# Nanobody edits against [ribosomal protein bS18]-alanine N-acetyltransferase

Target, [ribosomal protein bS18]-alanine N-acetyltransferase from Eubacteriales: MILIEKDNNTDLCRDIGVIEKECFSVPWTSRSIESQVLTDGSVAALIRDDRSDNRPVGYICGQSVSDECELYRIAVLPAYRKQGAADLLMTYFLDKCRESGIKNVFLEVRCDNEPAKRLYEKHGFCEVGRRRNYYTEPICDALIYKAEL

Starting nanobody, numbered sequentially along the chain: EVQLVESGGGLVQAGGSLRLFCAASYFTFGIFIIAWLRQAPGKRREWVADIVDERKTNYADSVKDRFTISRDNAKNTVSLQMNSLKPEDTAIYFCARLLLDADSDNRDDEEDYDYWGQGTQVTVSS

A model of the two together, with the target as the first chain:
């Protein structure tokens, strides 16, 4: 069973750091994580596996200004993918945005990341912009997605 | 609401340097392009440089190799380092946020920006 845990202070940042190191070749630094999740306007959540000593297995985070929000990252450990964790994180994130009066949520995604595009489209995101050859390894456009809440 | 505030302008002799800053409520690389434009007396605003992130920067030919645009994630600022300044660089410098669907071929079109700073004066004396 997967638990969703709301924001905490220092424990949240530490657990995001663990997920970052396992999911990304260039993980965010501790300072970057703190600036993303401990500032006013941040929206973040962590999901844990209560069958594995409450191991942190995924997270979502973003930042809001006025009635707009940007989703910065959503990550799930490889061993826990395709079990609905990303959908739970996304649902929680968008519900929190709605509660806060956010009207538009934006994100950027590689044009060739079909799993991420399907997740975002399932949750009401549509393409609203494109930056040609933005990513370089491999070369790919960045798509800008928007969800109206 | 997103607000953009410029600082760092001033008077400098030709050949000198200045660093401009643009502060905003937040900056996120890859979602919003932040640009510097300038307006000399009696002229239209012209695009100078823009930045998506550290690897995606663009410059007008007139400032290439002299100006460097950069960002500071910790301070949510974009800066413009201006070296080898010339009298023709004299202008009011504005930072602005580009619309997500703006035409990439015409950065001079003021209608492609949805937020503007109030501007900071740069004067280069000979």
């Amino acid at each position: 069973m997967i638990l969703i845990e709301k924001d905490n202070n220092t424990d949240l940042c530490r657990d995001i750091g663990v997920i970052e190191k396992e999911c990304f070749s260039v993980p965010w630094t501790s300072r970057s994580i703190e600036s993303q999740v401990l500032t006013d306007g941040s929206v973040a959540a962590l999901i844990r596996d209560d069958r594995s000593d409450n191991r942190p297995v995924g997270y979502i985070c973003g930042q809001s200004v006025s009635d707009e929000c940007e989703l910065y990252r959503i990550a799930v450990l490889p061993a826990y993918r395709k079990q609905g964790a990303a959908d739970l994180l996304m649902t929680y994130f968008l519900d929190k945005c709605r509660e806060s009066g956010i009207k538009n949520v934006f994100l950027e995604v590689r044009c060739d990341n079909e799993p991420a595009k399907r997740l975002y489209e399932k949750h009401g995101f549509c393409e609203v912009g494109r930056r040609r050859n933005y990513y370089t390894e491999p070369i790919c456009d960045a798509l800008i997605y928007k969800a109206e809440l | 609401e997103v607000q953009l505030v410029e600082s760092g302008g001033g008077l400098v002799q030709a050949g000198g340097s200045l660093r401009l800053f643009c502060a905003a409520s937040y900056f996120t690389f890859g979602i919003f392009i932040i640009a510097w434009l300038r307006q000399a007396p009696g002229k239209r605003r012209e695009w100078v440089a823009d930045i998506v992130d550290e690897r995606k920067t663009n410059y007008a030919d007139s400032v290439k190799d002299r100006f460097t645009i950069s960002r500071d994630n910790a301070k949510n600022t974009v800066s413009l380092q201006m070296n080898s300044l010339k009298p023709e660089d004299t202008a009011i410098y504005f930072c602005a946020r580009l619309l997500l669907d703006a035409d990439s071929d015409n950065r001079d079109d003021e209608e492609d920006y949805d937020y503007w700073g109030q501007g900071t004066q740069v004067t280069v004396s000979s």

All structures here, and all gains, losses and ties, are computed rather than measured.

## The three CDRs on the target's strands

Step 1 is I31->V + R97->S + L100->T. In CDR1, I31 lies against the target's E70, F106, L107, E108 and I144 and has a backbone hydrogen bond to R131. In CDR3, R97 forms a salt bridge with target E68, and L100 touches target F106 and I144. Predicted affinity is lower than for the start. The variant has no reliable pose. Smaller side chains and a lost charge pair are plausible causes, but their effects cannot be separated.

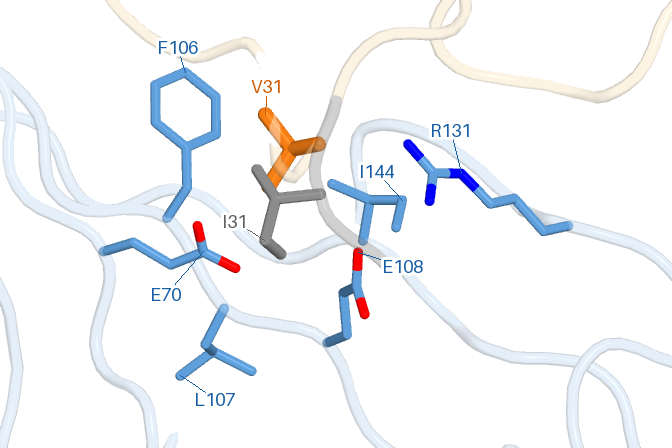
I31->V, with the old side chain in gray, the new one in orange, and target residues including F106, E108 and I144 in blue. Throughout, dashed lines are the polar contacts of just the one model drawn; only those that persist from model to model count as bonds in the text.

Step 2 tries I31->K + V52->D + D53->F. Besides I31, this changes two CDR2 residues: V52, which rests on target R131, and D53, which touches and hydrogen-bonds to target Y134. The variant comes out behind in the prediction, and its placement is uncertain. A lysine charge beside the target's hydrophobic F106 and I144 may be part of the cost.

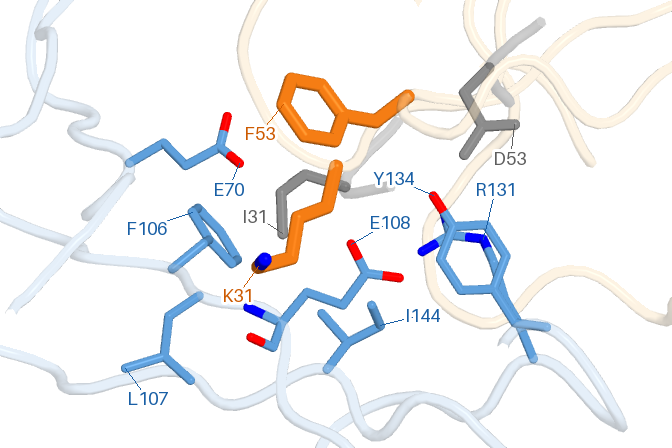
I31->K and D53->F, overlaid on the earlier pose near target F106, R131, Y134 and I144.

Step 3 makes V52->Y alone, enlarging the side chain that meets target R131. Predicted affinity is about the same, so the start remains the best design so far. The tyrosine hydrogen-bonds to target E108 and lies against R131 and Y134. Meanwhile binder G30 loses its backbone hydrogen bond to target R131, and binder I31 leaves target L107, so the gains and losses may cancel.

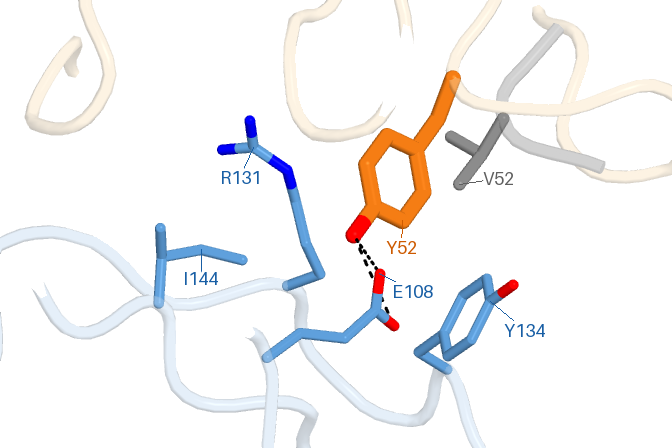
V52->Y beside target E108, R131, Y134 and I144.

Step 4, Y26->V, replaces a CDR1 ring that leans on target V65. Predicted affinity is lower, and no dependable pose emerges. Valine is probably too short to cover the surface that tyrosine reaches.

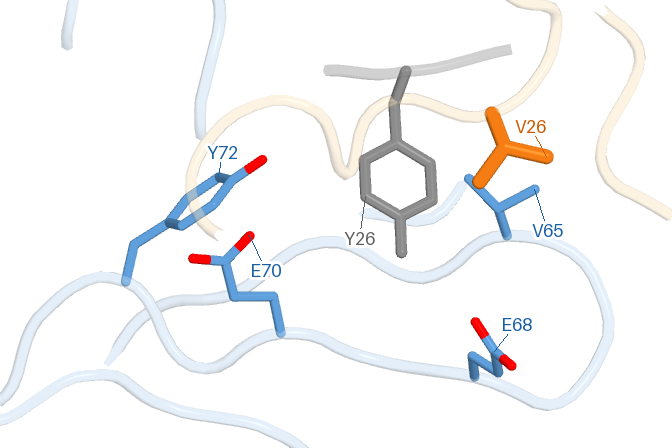
Y26->V, overlaid on the earlier pose near target V65, E68, E70 and Y72.

## The edges of the interface

Step 5 is D101->G, at a CDR3 residue that only grazes target V128. It comes out behind in the prediction, without a clear pose. So faint a contact does not explain the result, though glycine may loosen the loop or remove a useful charge.

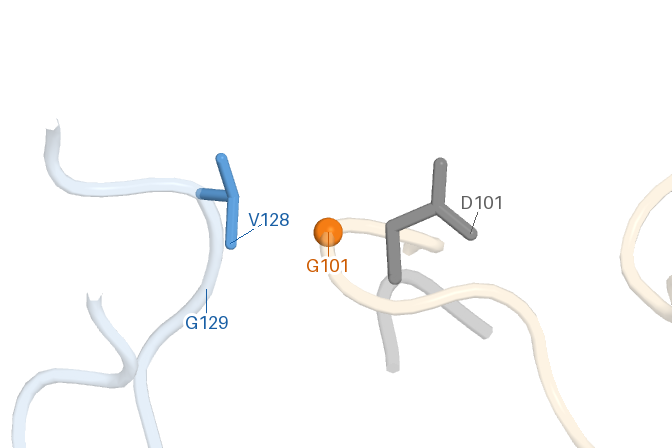
D101->G next to target V128 and G129.

Step 6 combines T28->L + K56->I + L98->R. Binder T28 touches target E70, binder K56 touches target Y134, and L98 in CDR3 has no stable contact. Predicted affinity is higher, and all three edits are carried forward.

None of the new side chains holds a steady contact. Binder L99 takes over from L100 against target F106, and binder D114 comes near the like charge of target E68. These shifts do not clearly explain the gain. CDR3 may settle differently, but no single edit can be credited.

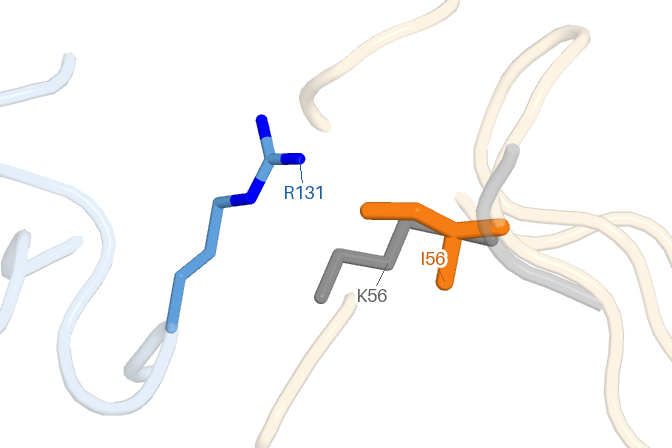
K56->I near target R131, with the old binder overlaid on the new pose.

## CDR1 and CDR3 around target F106 and E68

Step 7 applies Y26->I + I31->V + D53->T. Binder Y26 sits on target V65, binder I31 sits among target E70, F106, E108 and I144, and binder D53 now has no lasting contact. The variant comes out far behind the best design so far in the prediction and cannot be placed reliably. Losing the ring at position 26 probably contributes, as in step 4, and shortening I31 may add to it.

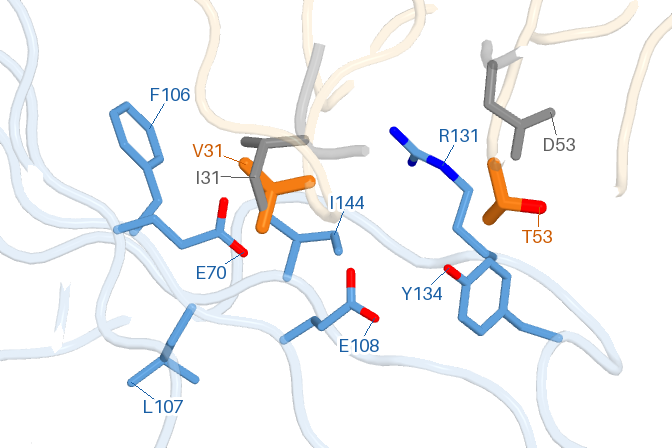
I31->V and D53->T with target F106, E108, R131, Y134 and I144.

Step 8 is G30->D + I31->P + L99->I. In the binder, G30 has no steady partner at this stage, I31 has the contacts just described, and L99 rests on target F106. Predicted affinity is far lower, with no trustworthy pose. Replacing glycine and putting proline next to it could distort CDR1, although the CDR3 edit may also matter.

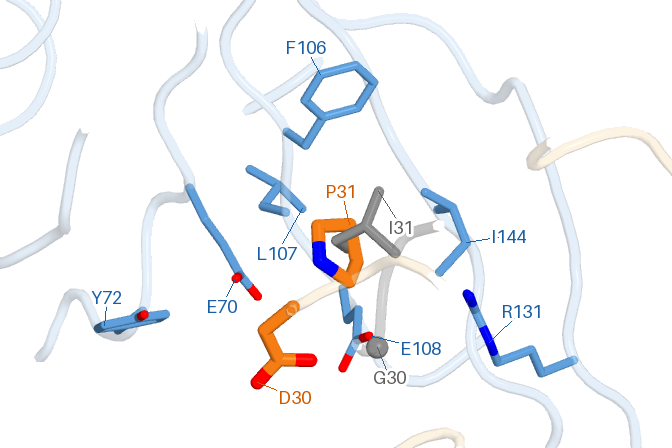
G30->D and I31->P among target E70, Y72, F106, E108 and R131.

Step 9, R97->H, changes only the arginine paired with target E68. This comes out far behind in the prediction, and the pose is unresolved. Histidine is shorter and mostly uncharged at neutral pH, so it probably cannot sustain the salt bridge.

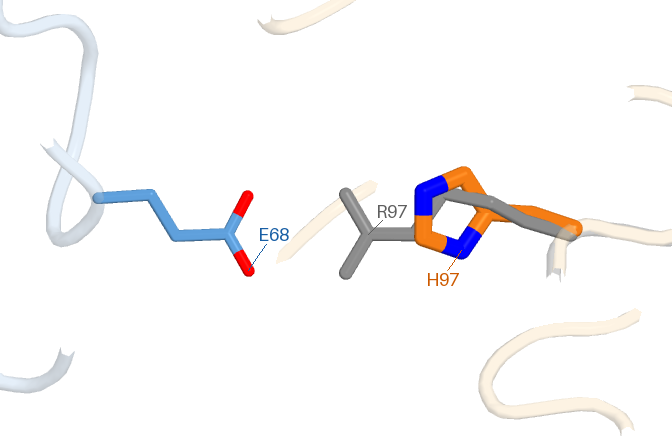
R97->H, overlaid on the earlier pose beside target E68.

Step 10 makes F32->R, where the CDR1 phenylalanine meets target F106. Predicted affinity is much lower. There is no reliable pose to inspect, but the likely cost is trading a contact between two aromatic rings for a charged group that prefers water.

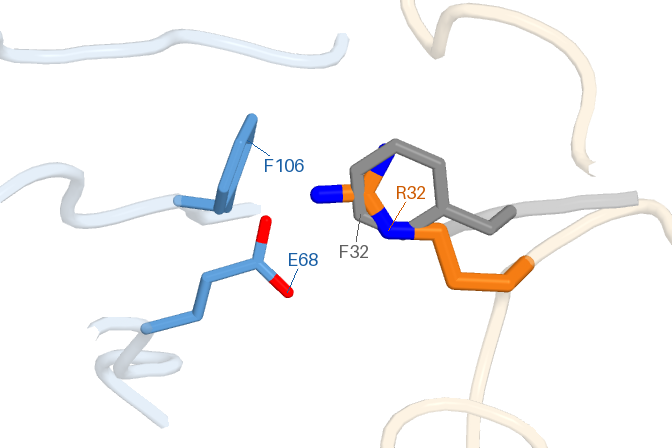
F32->R, overlaid on the earlier pose with target E68 and F106.

Step 11 joins Y26->T + G30->P + R97->E. Binder Y26 touches target V65, binder G30 has no stable contact, and binder R97 pairs with target E68. In the prediction the variant falls far behind and finds no settled placement. Glutamate at position 97 would turn an attraction into a repulsion, and the two CDR1 edits may compound that.

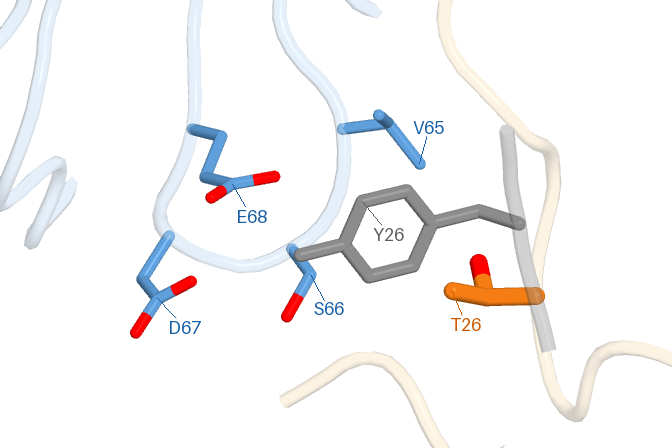
Y26->T, overlaid on the earlier pose along target V65, S66, D67 and E68.

## The target's acidic stretch and the binder's surface

Step 12, D112->K, reverses the charge of a CDR3 residue with no persistent target contact. It comes out ahead in the prediction and becomes the best design so far. The lysine has no steady contact either, but the binder's framework residue E1 gains a backbone hydrogen bond to target D67, while binder I31 loses touch with target E70. The effect appears indirect. A more positive binder may suit the target's acidic D67, E68 and E70.

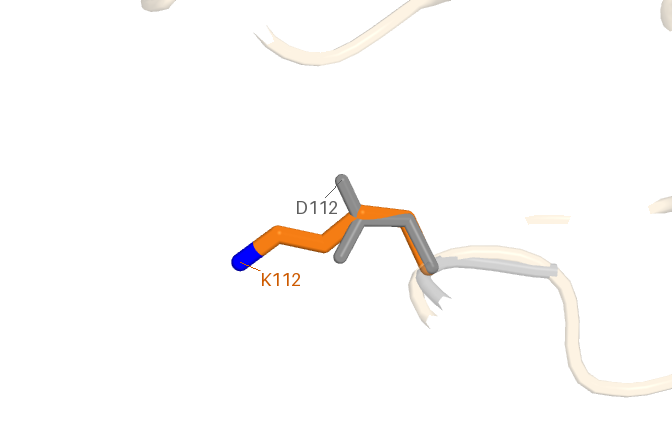
D112->K, with no target residue close enough to be drawn.

Step 13 is F29->S. This CDR1 ring spreads over target V65, E68, C69 and E70. Predicted affinity is lower. The serine hydrogen-bonds to target E70, and binder L28 now touches target E68, but these additions apparently do not replace the broad surface the ring covers.

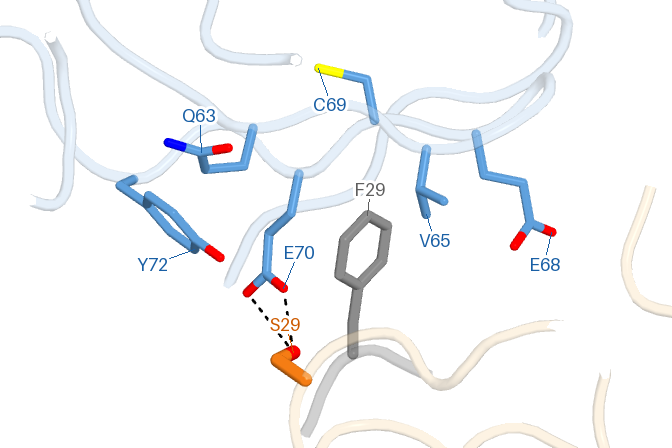
F29->S facing target V65, E68, C69 and E70.

## Around target R130 and I144

Step 14, D101->K, reverses the charge of a residue that now just brushes target R130. The variant comes out far behind in the prediction, with no dependable pose. Both glycine and lysine lose here, which suggests that the aspartate helps through its charge or by shaping the loop. Lysine may also be repelled by the target's R130, R131 and R132.

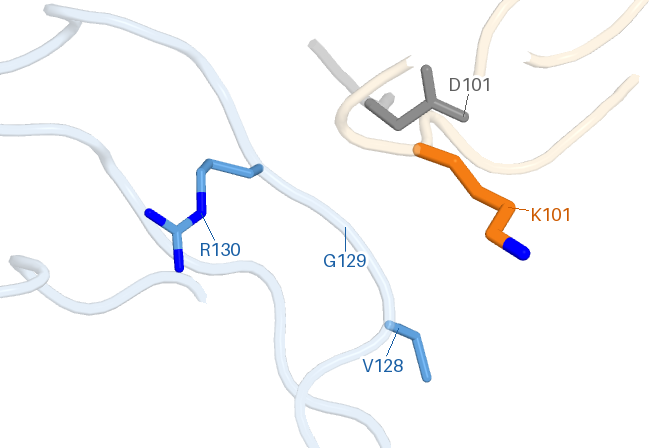
D101->K beside target V128, G129 and R130.

Step 15 makes I31->T alone, at the side chain nestled against target F106, E108 and I144. Predicted affinity is far lower. Threonine keeps target F106 and hydrogen-bonds to E70, but no longer packs against E108 or I144.

Elsewhere, binder I56 gains contact with target Y134, binder E1 loses its bond to target D67, and binder Y26 loses both its contact with target S66 and its hydrogen bond to E68. The larger, nonpolar isoleucine probably anchors CDR1 in a way that supports these other contacts.

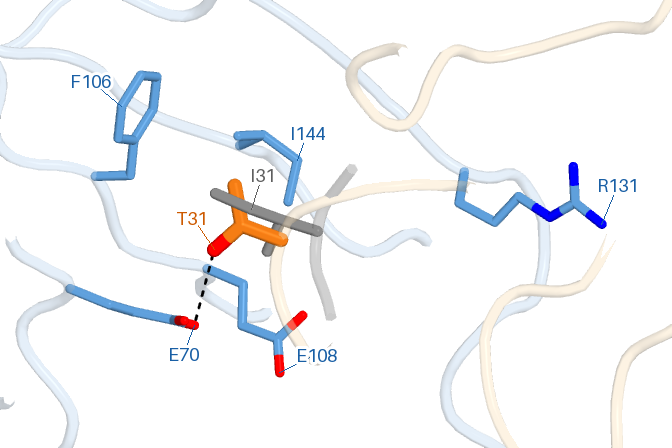
I31->T among target E70, F106, E108, R131 and I144.

Step 16 is L100->I. The leucine lies against target R131 and I144, and its backbone hydrogen-bonds to that of target R130. The variant comes out far ahead in the prediction, and the edit is kept. Isoleucine makes the same contacts, while binder D103 gains a salt bridge to target R130. A side chain branched next to the backbone favors an extended conformation, which may align CDR3 better along the target's strand.

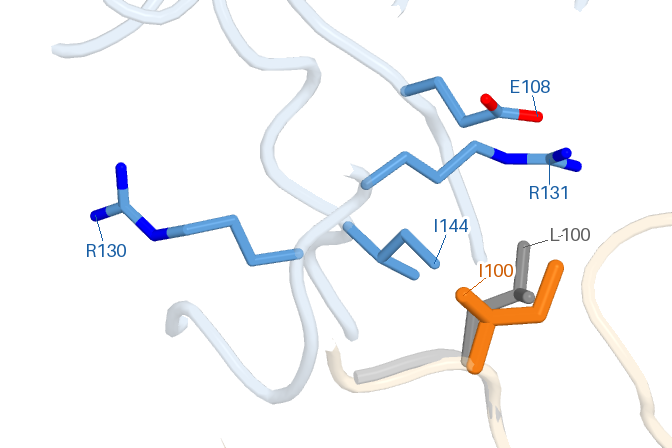
L100->I with target E108, R130, R131 and I144.

Step 17, I100->Q, puts a polar side chain in place of that isoleucine on target R131 and I144. Predicted affinity is lower. Glutamine keeps the backbone bond to target R130 and the contact with R131 but loses I144, while binder A102 gains contact with target R130. Backbone pairing seems to work best with a hydrophobic side chain that also reaches target I144.

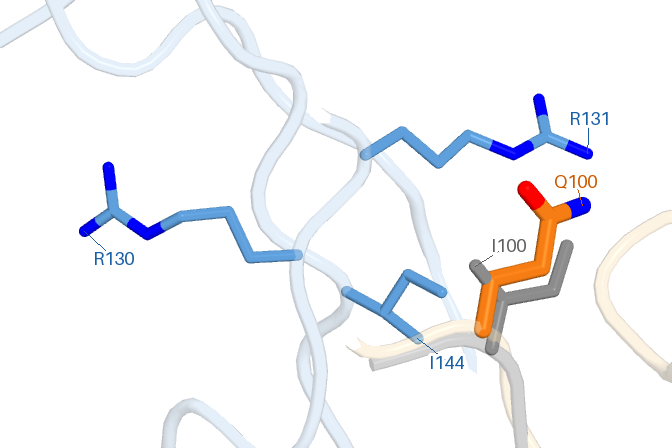
I100->Q beside target R130, R131 and I144.

## The whole interface

The best design overall comes from step 16 and carries T28->L + K56->I + L98->R + L100->I + D112->K. Its predicted affinity is far higher than that of the start, and its interface is modelled with confidence.

Final nanobody: EVQLVESGGGLVQAGGSLRLFCAASYFLFGIFIIAWLRQAPGKRREWVADIVDERITNYADSVKDRFTISRDNAKNTVSLQMNSLKPEDTAIYFCARRLIDADSDNRDDEEKYDYWGQGTQVTVSS

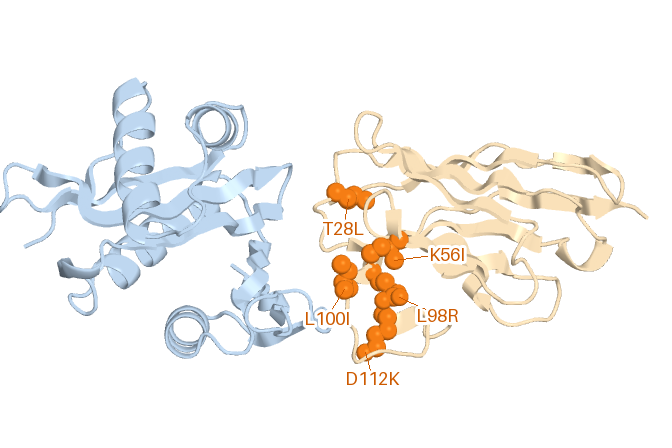
The final complex, with the target in pale blue, the binder in pale orange, and side chains that differ from the start as orange spheres.

In CDR1, the predictions favor large hydrophobic side chains: aromatic Y26 and F29 around target V65 and E68, I31 against target F106, E108 and I144, and F32 on target F106. Binder G30 adds a backbone hydrogen bond to target R131, though it is never edited alone.

In CDR3, they favor a long, positive R97 opposite target E68. At position 100 they prefer isoleucine, which covers target I144 while its backbone pairs with R130. Next to it, binder L99 lies on target F106, V128 and I144, and binder A102 extends the backbone pairing. Acidic residues appear to suit this part of the loop, where D101 outperforms both replacements and D103 forms salt bridges with target R130 and R132.

The predictions disfavor shrinking the CDR1 anchors or making them polar, even in exchange for a new hydrogen bond, and they disfavor removing the charge of binder R97. Added positive charge depends on location: it is favored at binder position 112, away from direct contact, and strongly disfavored at positions 32 and 101.